The target is a YdhG-like domain-containing protein.

Target sequence: MSKPAPNEQVTQHIAKMTPQVAQTMQAIREVILESSPEIDEHIKWNSPAFYYTGEMKAFDAKEYKRDLVVYNLRKNGSIMLVFPTGATINDTTGILEGNYTDGRRMITVTNITDLQNKKQALQTVIKQWLDLIEK

Starting nanobody, numbered sequentially along the chain: QVKLQESGGGLVQPGESLTLSCAVSVRGLWINDMGWYRQAPGKQREMVASIDFLGETDYLDSVKGRFTVSRDNTKNTVKLQMNSLKPEDTAIYYCNAKVGVDTDLVDYWGQGTQVTVSS

The two are predicted to dock like this:
Amino acid sequence: MSKPAPNEQVTQHIAKMTPQVAQTMQAIREVILESSPEIDEHIKWNSPAFYYTGEMKAFDAKEYKRDLVVYNLRKNGSIMLVFPTGATINDTTGILEGNYTDGRRMITVTNITDLQNKKQALQTVIKQWLDLIEK
Amino acid sequence: QVKLQESGGGLVQPGESLTLSCAVSVRGLWINDMGWYRQAPGKQREMVASIDFLGETDYLDSVKGRFTVSRDNTKNTVKLQMNSLKPEDTAIYYCNAKVGVDTDLVDYWGQGTQVTVSS
Repeated sequence: MSKPAPNEQVTQHIAKMTPQVAQTMQAIREVILESSPEIDEHIKWNSPAFYYTGEMKAFDAKEYKRDLVVYNLRKNGSIMLVFPTGATINDTTGILEGNYTDGRRMITVTNITDLQNKKQALQTVIKQWLDLIEK
Repeated sequence: QVKLQESGGGLVQPGESLTLSCAVSVRGLWINDMGWYRQAPGKQREMVASIDFLGETDYLDSVKGRFTVSRDNTKNTVKLQMNSLKPEDTAIYYCNAKVGVDTDLVDYWGQGTQVTVSS
């Protein structure tokens, strides 16, 4: 028997969450995927993750250059969106959190209402990240 | 490629303190969670304290309030401050790091450092 497709694996992961967390994860998923047809999803590092599918210069896999964002579920039920190369983004919205030297940056989403308030800034950051892709 | 080195173990009297330290060497990979496990003779290895890269901590119930875990993401070090030590804290303490390798989170372990609290 073949294993589930990557999108079905993401769906199955979300289905394991409490109803409120699952609704929030699903809403974020839709916002991210709507931002570009060149964004797709899979499970990476045991979490829903989103990556660039288009043409791109060759790179070392350890550079995480295709990895847009990965979910990190917090104990309080909020979802932290971790951008592996978030430090490269010149964030005009001010929504990116953190100052990690490894380049990770985050956006915390506490619930669907919070997502609605952050949606425009989130999609702006995603488009800024996509504009940095070297082809 | 991933190496962990513990230090700071030793022999102490009940009520005394020790600080364990662990340096984690990685080449181009992220360290997600770091922490400390312990194993006493004849017992299973158990989690003592963990800290994720965002600073969220978790502790074994019997050490809460006595032990504090901390990490320095610029040096990739994790420390365990152990106060009010008891004879039942006697064990080999192992440093642990969860590292993203390909699509998985993989556990890496140090060689261990002995902590002995005399009765």

All structures and binding effects described here were predicted by computation, and none was measured.

The first round made the replacements Leu29→Tyr/Ile31→Leu in the binder's CDR1. Leu29 had grazed target Lys62 and Tyr64, and the backbone of Ile31 had hydrogen-bonded to target Arg104. The variant ranked worse, so the starting design was kept. It could not be placed reliably on the target, leaving the cause unclear.

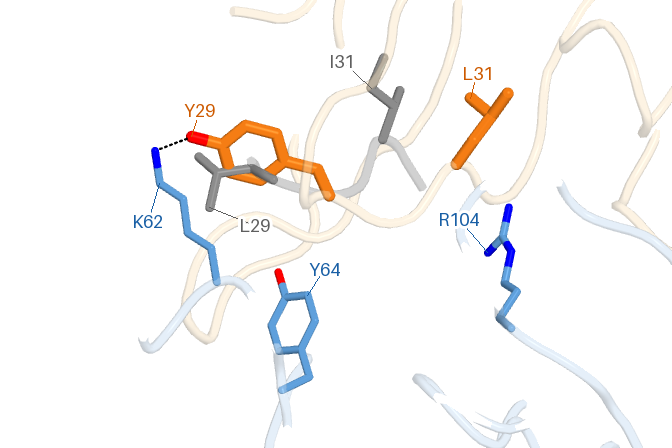
Leu29→Tyr/Ile31→Leu near target Lys62, Tyr64 and Arg104, with old side chains gray, new ones orange and target residues blue. Each close-up shows one of several predicted models, with close polar atoms joined by dashes; the text goes by what most predictions agree on, which may be fewer bonds.

Next came Phe53→Tyr/Asp102→Leu. Phe53, in CDR2, had rested against target Val82, Tyr100 and Arg104, while the backbone of binder Asp102, in CDR3, had hydrogen-bonded to target Trp45. The pair was predicted to be harmless but no improvement, and was dropped. Tyr53 hydrogen-bonded to target Asn72, and Leu102 met target Trp45, Val70 and Asn72. Losses elsewhere, including binder Trp30's packing against target Trp45 and Tyr64, may have offset these gains.

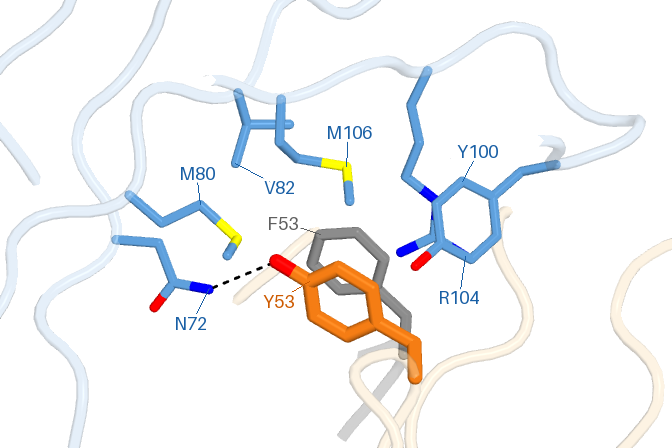
Phe53→Tyr among target Asn72, Met80, Val82, Tyr100, Arg104 and Met106.

Leu54→Thr changed a CDR2 residue that lay against target Arg74, Met80, Tyr100 and Met106. This variant ranked better and became the best design so far. Thr54 hydrogen-bonded to target Arg74 and still touched Met80, which binder Phe53 now reached too. A smaller side chain probably suited this partly charged, partly hydrophobic patch and left room for the neighboring ring.

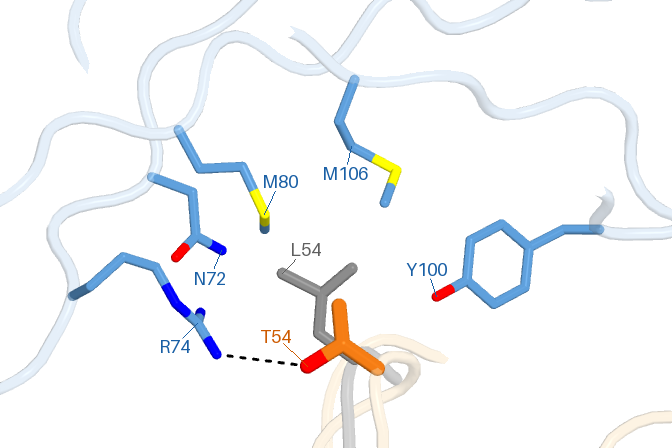
Leu54→Thr beside target Arg74, Met80, Tyr100 and Met106.

The fourth round tried Gly28→Leu, where CDR1 brushed target Lys62 and Tyr64. It was expected to hurt badly and was discarded. The binder adopted a different pose, in which Leu28 found no lasting contact. A purely hydrophobic side chain may have been a poor match for this charged edge of the site.

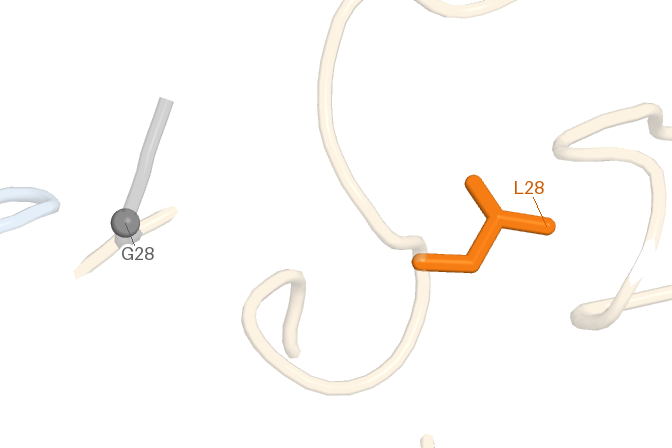
Gly28→Leu, with the earlier binder superimposed on the new pose and no target residue close enough to draw.

Phe53→Leu/Thr54→Asn altered adjacent CDR2 residues. Phe53 had contacted target Met80, Val82, Tyr100, Arg104 and Met106, and Thr54 had engaged target Arg74 and Met80. The result ranked far worse than the best design so far. No dependable binding mode emerged. Loss of the broad aromatic ring was a plausible cause, although neither replacement was tested alone.

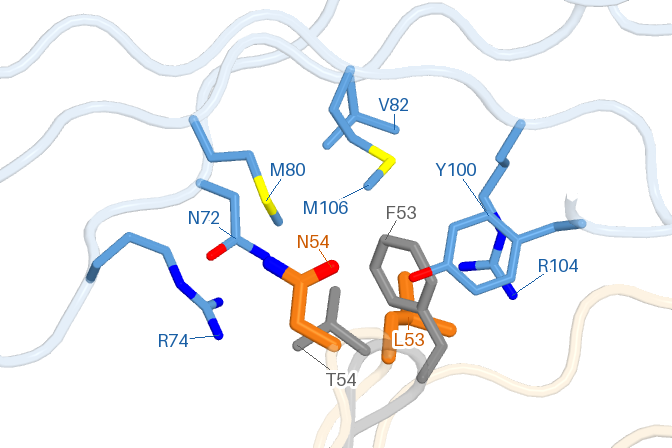
Phe53→Leu/Thr54→Asn laid onto the earlier pose, near target Arg74, Met80, Val82, Tyr100 and Arg104.

In CDR3, Thr103→Val/Asp104→Glu followed. Thr103 had leaned on target Lys44 and shared a backbone-to-backbone hydrogen bond with target Trp45, which Asp104 only skimmed. The ranking was essentially unchanged, and the pair was not adopted. The contacts persisted, suggesting that they needed neither the threonine hydroxyl nor an exact length of acidic side chain.

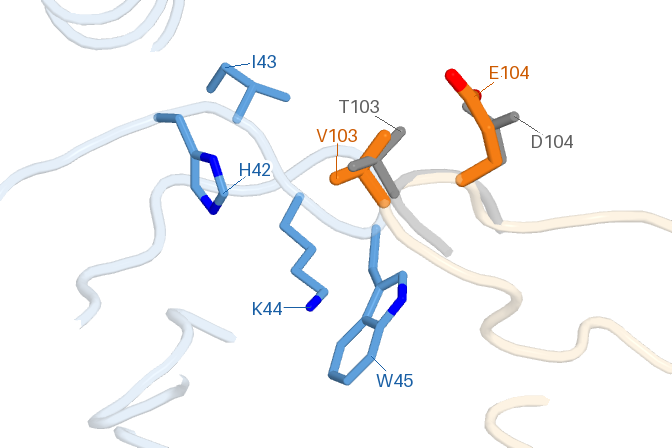
Thr103→Val/Asp104→Glu alongside target His42, Ile43, Lys44 and Trp45.

The seventh round introduced Trp30→Phe/Thr54→Pro. Trp30, in CDR1, had sat among the target's Trp45, Tyr64, Pro84, Asp102 and Arg104, and Thr54 had hydrogen-bonded to target Arg74. The combination was expected to help, and both replacements were carried forward. Phe30 kept the same partners, while Pro54 packed against target Arg74 and Met80. The threonine's hydrogen bond thus appeared dispensable. The smaller aromatic ring may have fitted more easily, or proline may have steadied CDR2.

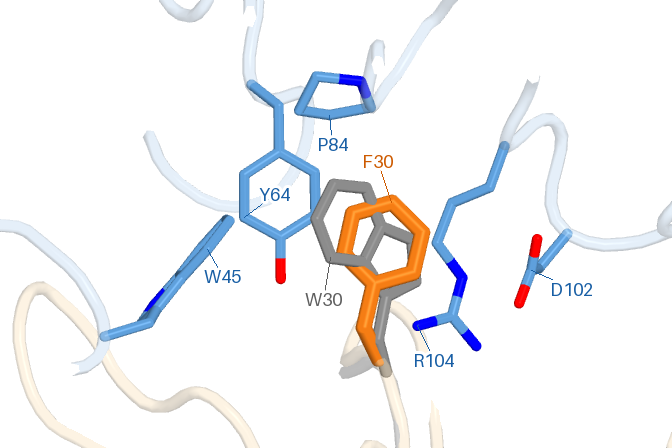
Trp30→Phe surrounded by target Trp45, Tyr64, Pro84, Asp102 and Arg104.

Glu56→Tyr/Gly100→Leu spanned CDR2 and CDR3. Glu56 had formed a salt bridge with target Arg74 and a hydrogen bond to the backbone of target Lys75, while Gly100 had lightly touched target Trp45 and Tyr64. Predicted to be very harmful, the pair was set aside. Its placement was uncertain, but either a lost charge pair or a crowded CDR3 could have been responsible.

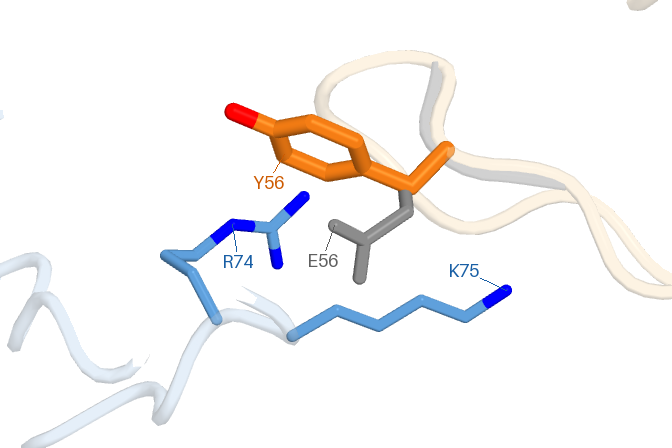
Glu56→Tyr laid onto the earlier pose, beside target Arg74 and Lys75.

The next pair was Phe30→Leu/Asp102→Gly. Phe30 had occupied the patch around target Trp45, Tyr64 and Pro84, and binder Asp102 had bonded to target Trp45 through its backbone. This design was expected to be a much weaker binder and was dropped. No convincing complex was found. Leucine may have covered the patch less well than a ring, or glycine may have loosened CDR3.

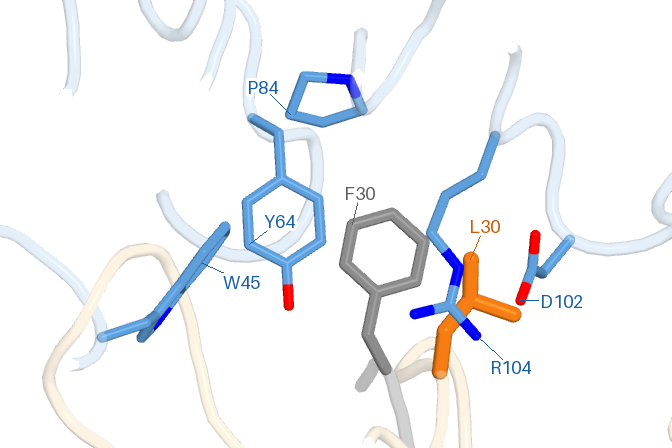
Phe30→Leu laid onto the earlier pose, among target Trp45, Tyr64, Pro84, Asp102 and Arg104.

The tenth round made Gly28→Arg/Asp102→Glu. Gly28 had made only glancing contact with target Lys62 and Tyr64, and binder Asp102 still held its backbone bond to target Trp45. The variant ranked better, becoming the best design so far. Arg28 lay along target Lys62 and formed a salt bridge with target Glu63, while Glu102 preserved the backbone bond. The new charge pair, which leucine could not have made, offered a likely explanation, though Glu102 may also have contributed.

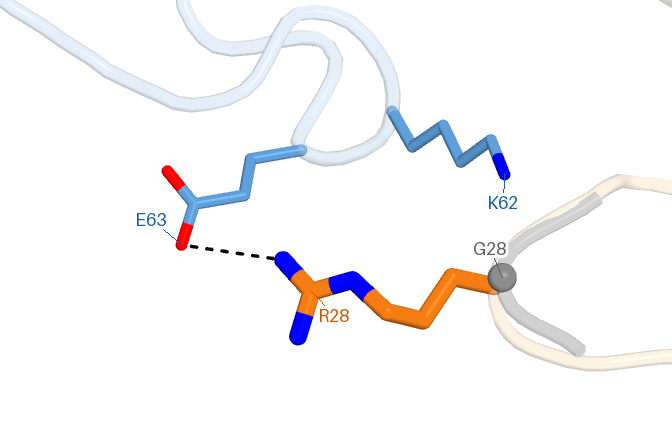
Gly28→Arg next to target Lys62 and Glu63.

Arg28→Asn/Phe53→Asp then changed that arginine, paired with target Glu63, and the ring resting on target Val82, Tyr100 and Arg104. Together they were expected to hurt severely, and neither was kept. The binder had no well-defined position. Asparagine could not supply a salt bridge, and aspartate was probably costly to bury on a largely hydrophobic surface.

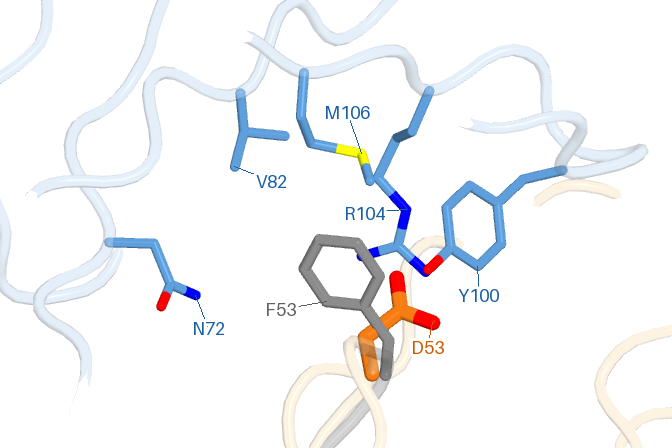
Phe53→Asp laid onto the earlier pose, near target Val82, Tyr100, Arg104 and Met106.

Ile31→Ala shortened the CDR1 residue whose backbone bonded to target Arg104. It ranked far worse than the best design so far, with no reliable pose. The contacts did not explain this, since alanine has the same backbone. Isoleucine may instead have supported the loop's shape.

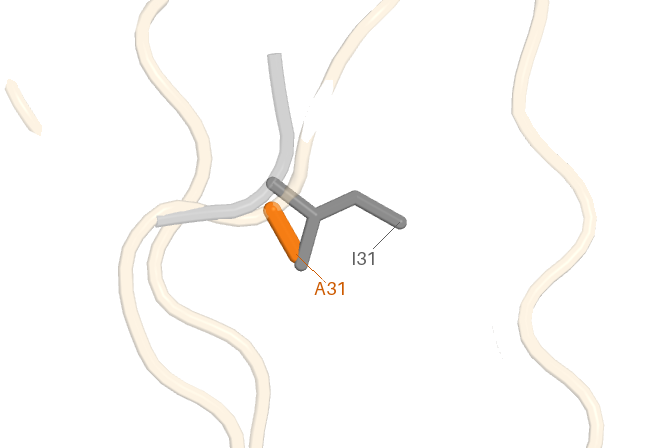
Ile31→Ala laid onto the earlier pose, with no target residue close enough to draw.

Gly100→Thr added a side chain where CDR3 passed lightly over target Trp45 and Tyr64. The replacement was predicted to be very harmful and was discarded. As with the earlier variant carrying leucine here, no trustworthy complex emerged. The loop probably needed glycine's small size or its unusual backbone freedom.

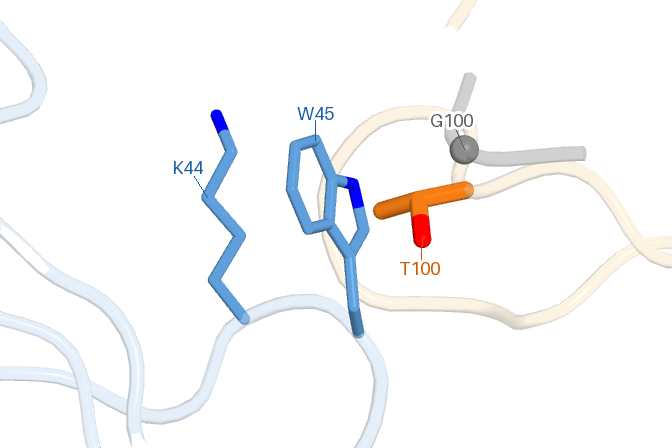
Gly100→Thr laid onto the earlier pose, near target Lys44 and Trp45.

With Ile31→Trp, the fourteenth round returned to the residue whose main chain bonded to target Arg104. The design ranked far worse and was not retained. Trp31 reached target Trp45, Val70 and Asn72, but the bond to Arg104 disappeared, and binder Phe30 lost contact with target Asp102. The bulky ring may have gained its contacts by displacing CDR1.

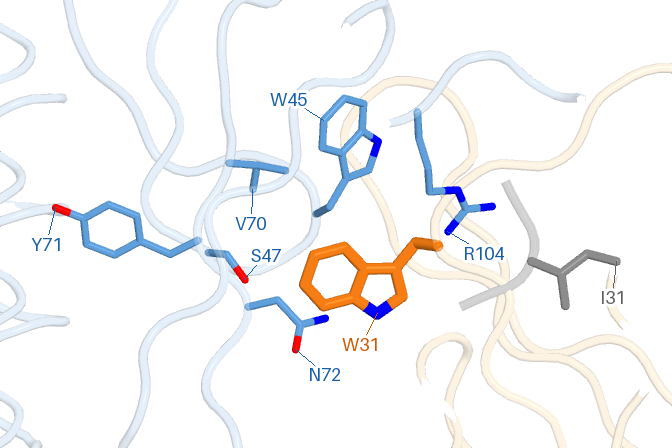
Ile31→Trp near target Trp45, Val70, Asn72 and Arg104, with the earlier binder superimposed on the new pose.

Pro54→Val/Leu105→Ala followed. Pro54 had nestled against target Arg74 and Met80, and Leu105, in CDR3, against target Trp45. A much weaker binder was predicted, so both old residues stayed. The variant could not be positioned with confidence. Alanine may have been too short to cover the tryptophan, or valine may have lacked proline's restraint on CDR2.

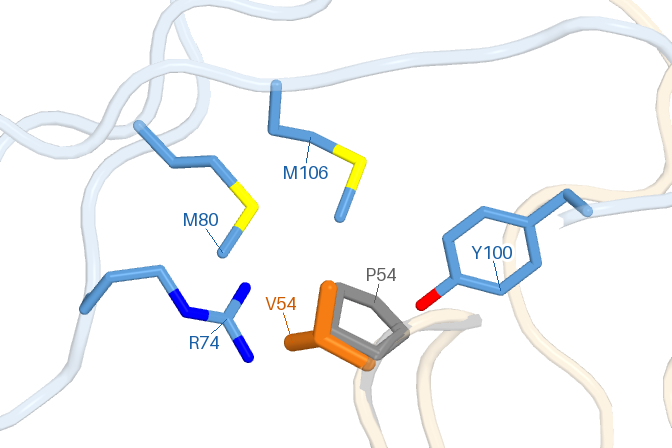
Pro54→Val laid onto the earlier pose, beside target Arg74, Met80, Tyr100 and Met106.

Arg28→Lys/Glu102→Gln altered the salt-bridge partner of target Glu63 and a backbone partner of target Trp45. The pair was expected to hurt greatly and was dropped. No clear binding mode remained to explain so large an effect. Lysine may not have reproduced arginine's reach, or the lost negative charge may have mattered, although an earlier variant had tolerated neutral Leu102.

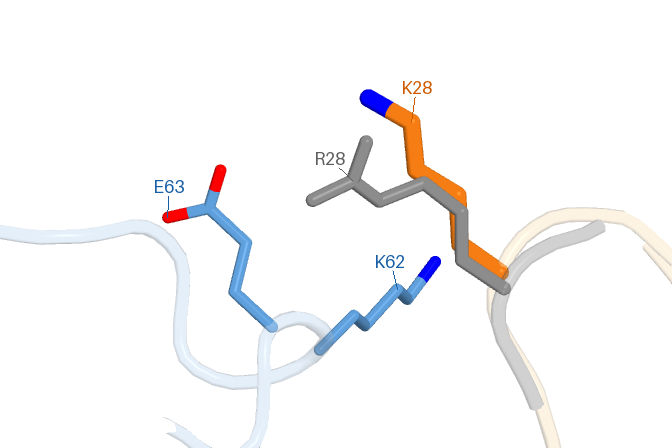
Arg28→Lys laid onto the earlier pose, next to target Lys62 and Glu63.

Phe53→Trp/Glu56→Phe enlarged two CDR2 side chains. Phe53 had lain on target Val82, Tyr100 and Arg104, and Glu56 had engaged target Arg74 and Lys75. The variant ranked far worse than the best design so far, and its pose was unresolved. Tryptophan may have been too large, and phenylalanine could not replace the salt bridge to Arg74.

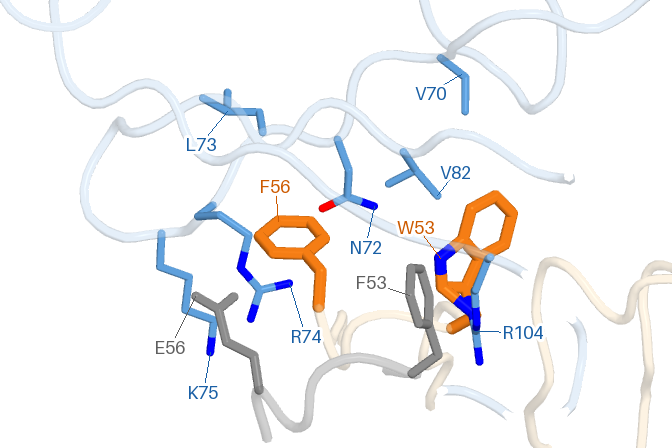
Phe53→Trp/Glu56→Phe near target Asn72, Arg74, Lys75, Val82 and Arg104.

The best design overall came from the tenth round and carried Gly28→Arg/Trp30→Phe/Leu54→Pro/Asp102→Glu. It ranked far better than the starting nanobody, and its interface was predicted with confidence.

Final sequence: QVKLQESGGGLVQPGESLTLSCAVSVRRLFINDMGWYRQAPGKQREMVASIDFPGETDYLDSVKGRFTVSRDNTKNTVKLQMNSLKPEDTAIYYCNAKVGVETDLVDYWGQGTQVTVSS

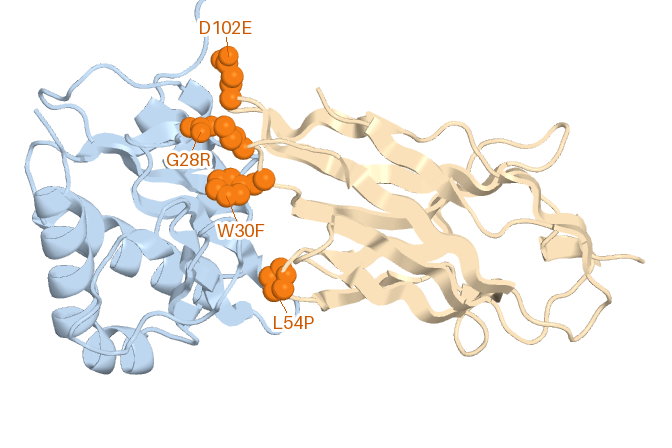
The whole final complex, with the target pale blue, the binder pale orange and side chains that differ from the start as orange spheres.

The predictions favored a binder built around two aromatic residues: Phe30 against target Trp45, Tyr64 and Pro84, and Phe53 against target Val82, Tyr100 and Arg104. Beside them, binder position 54 suited a compact residue, with proline or threonine in the better designs. Complementary charges surrounded this core, as binder Arg28 paired with target Glu63, binder Asp52 and Glu56 with target Arg74, and binder Asp58 with target Lys75. CDR3 held target Trp45 through the hydrophobic side chain of Leu105 and the backbones of residues 102 and 103, whose side chains allowed some variation.

The predictions argued most directly against replacing binder Ile31 or Gly100, or placing leucine at position 28. On the less certain evidence of paired replacements, they also disfavored non-aromatic residues at binder positions 30 and 53, tryptophan at 53, and the loss of Arg28, Glu56 or Leu105.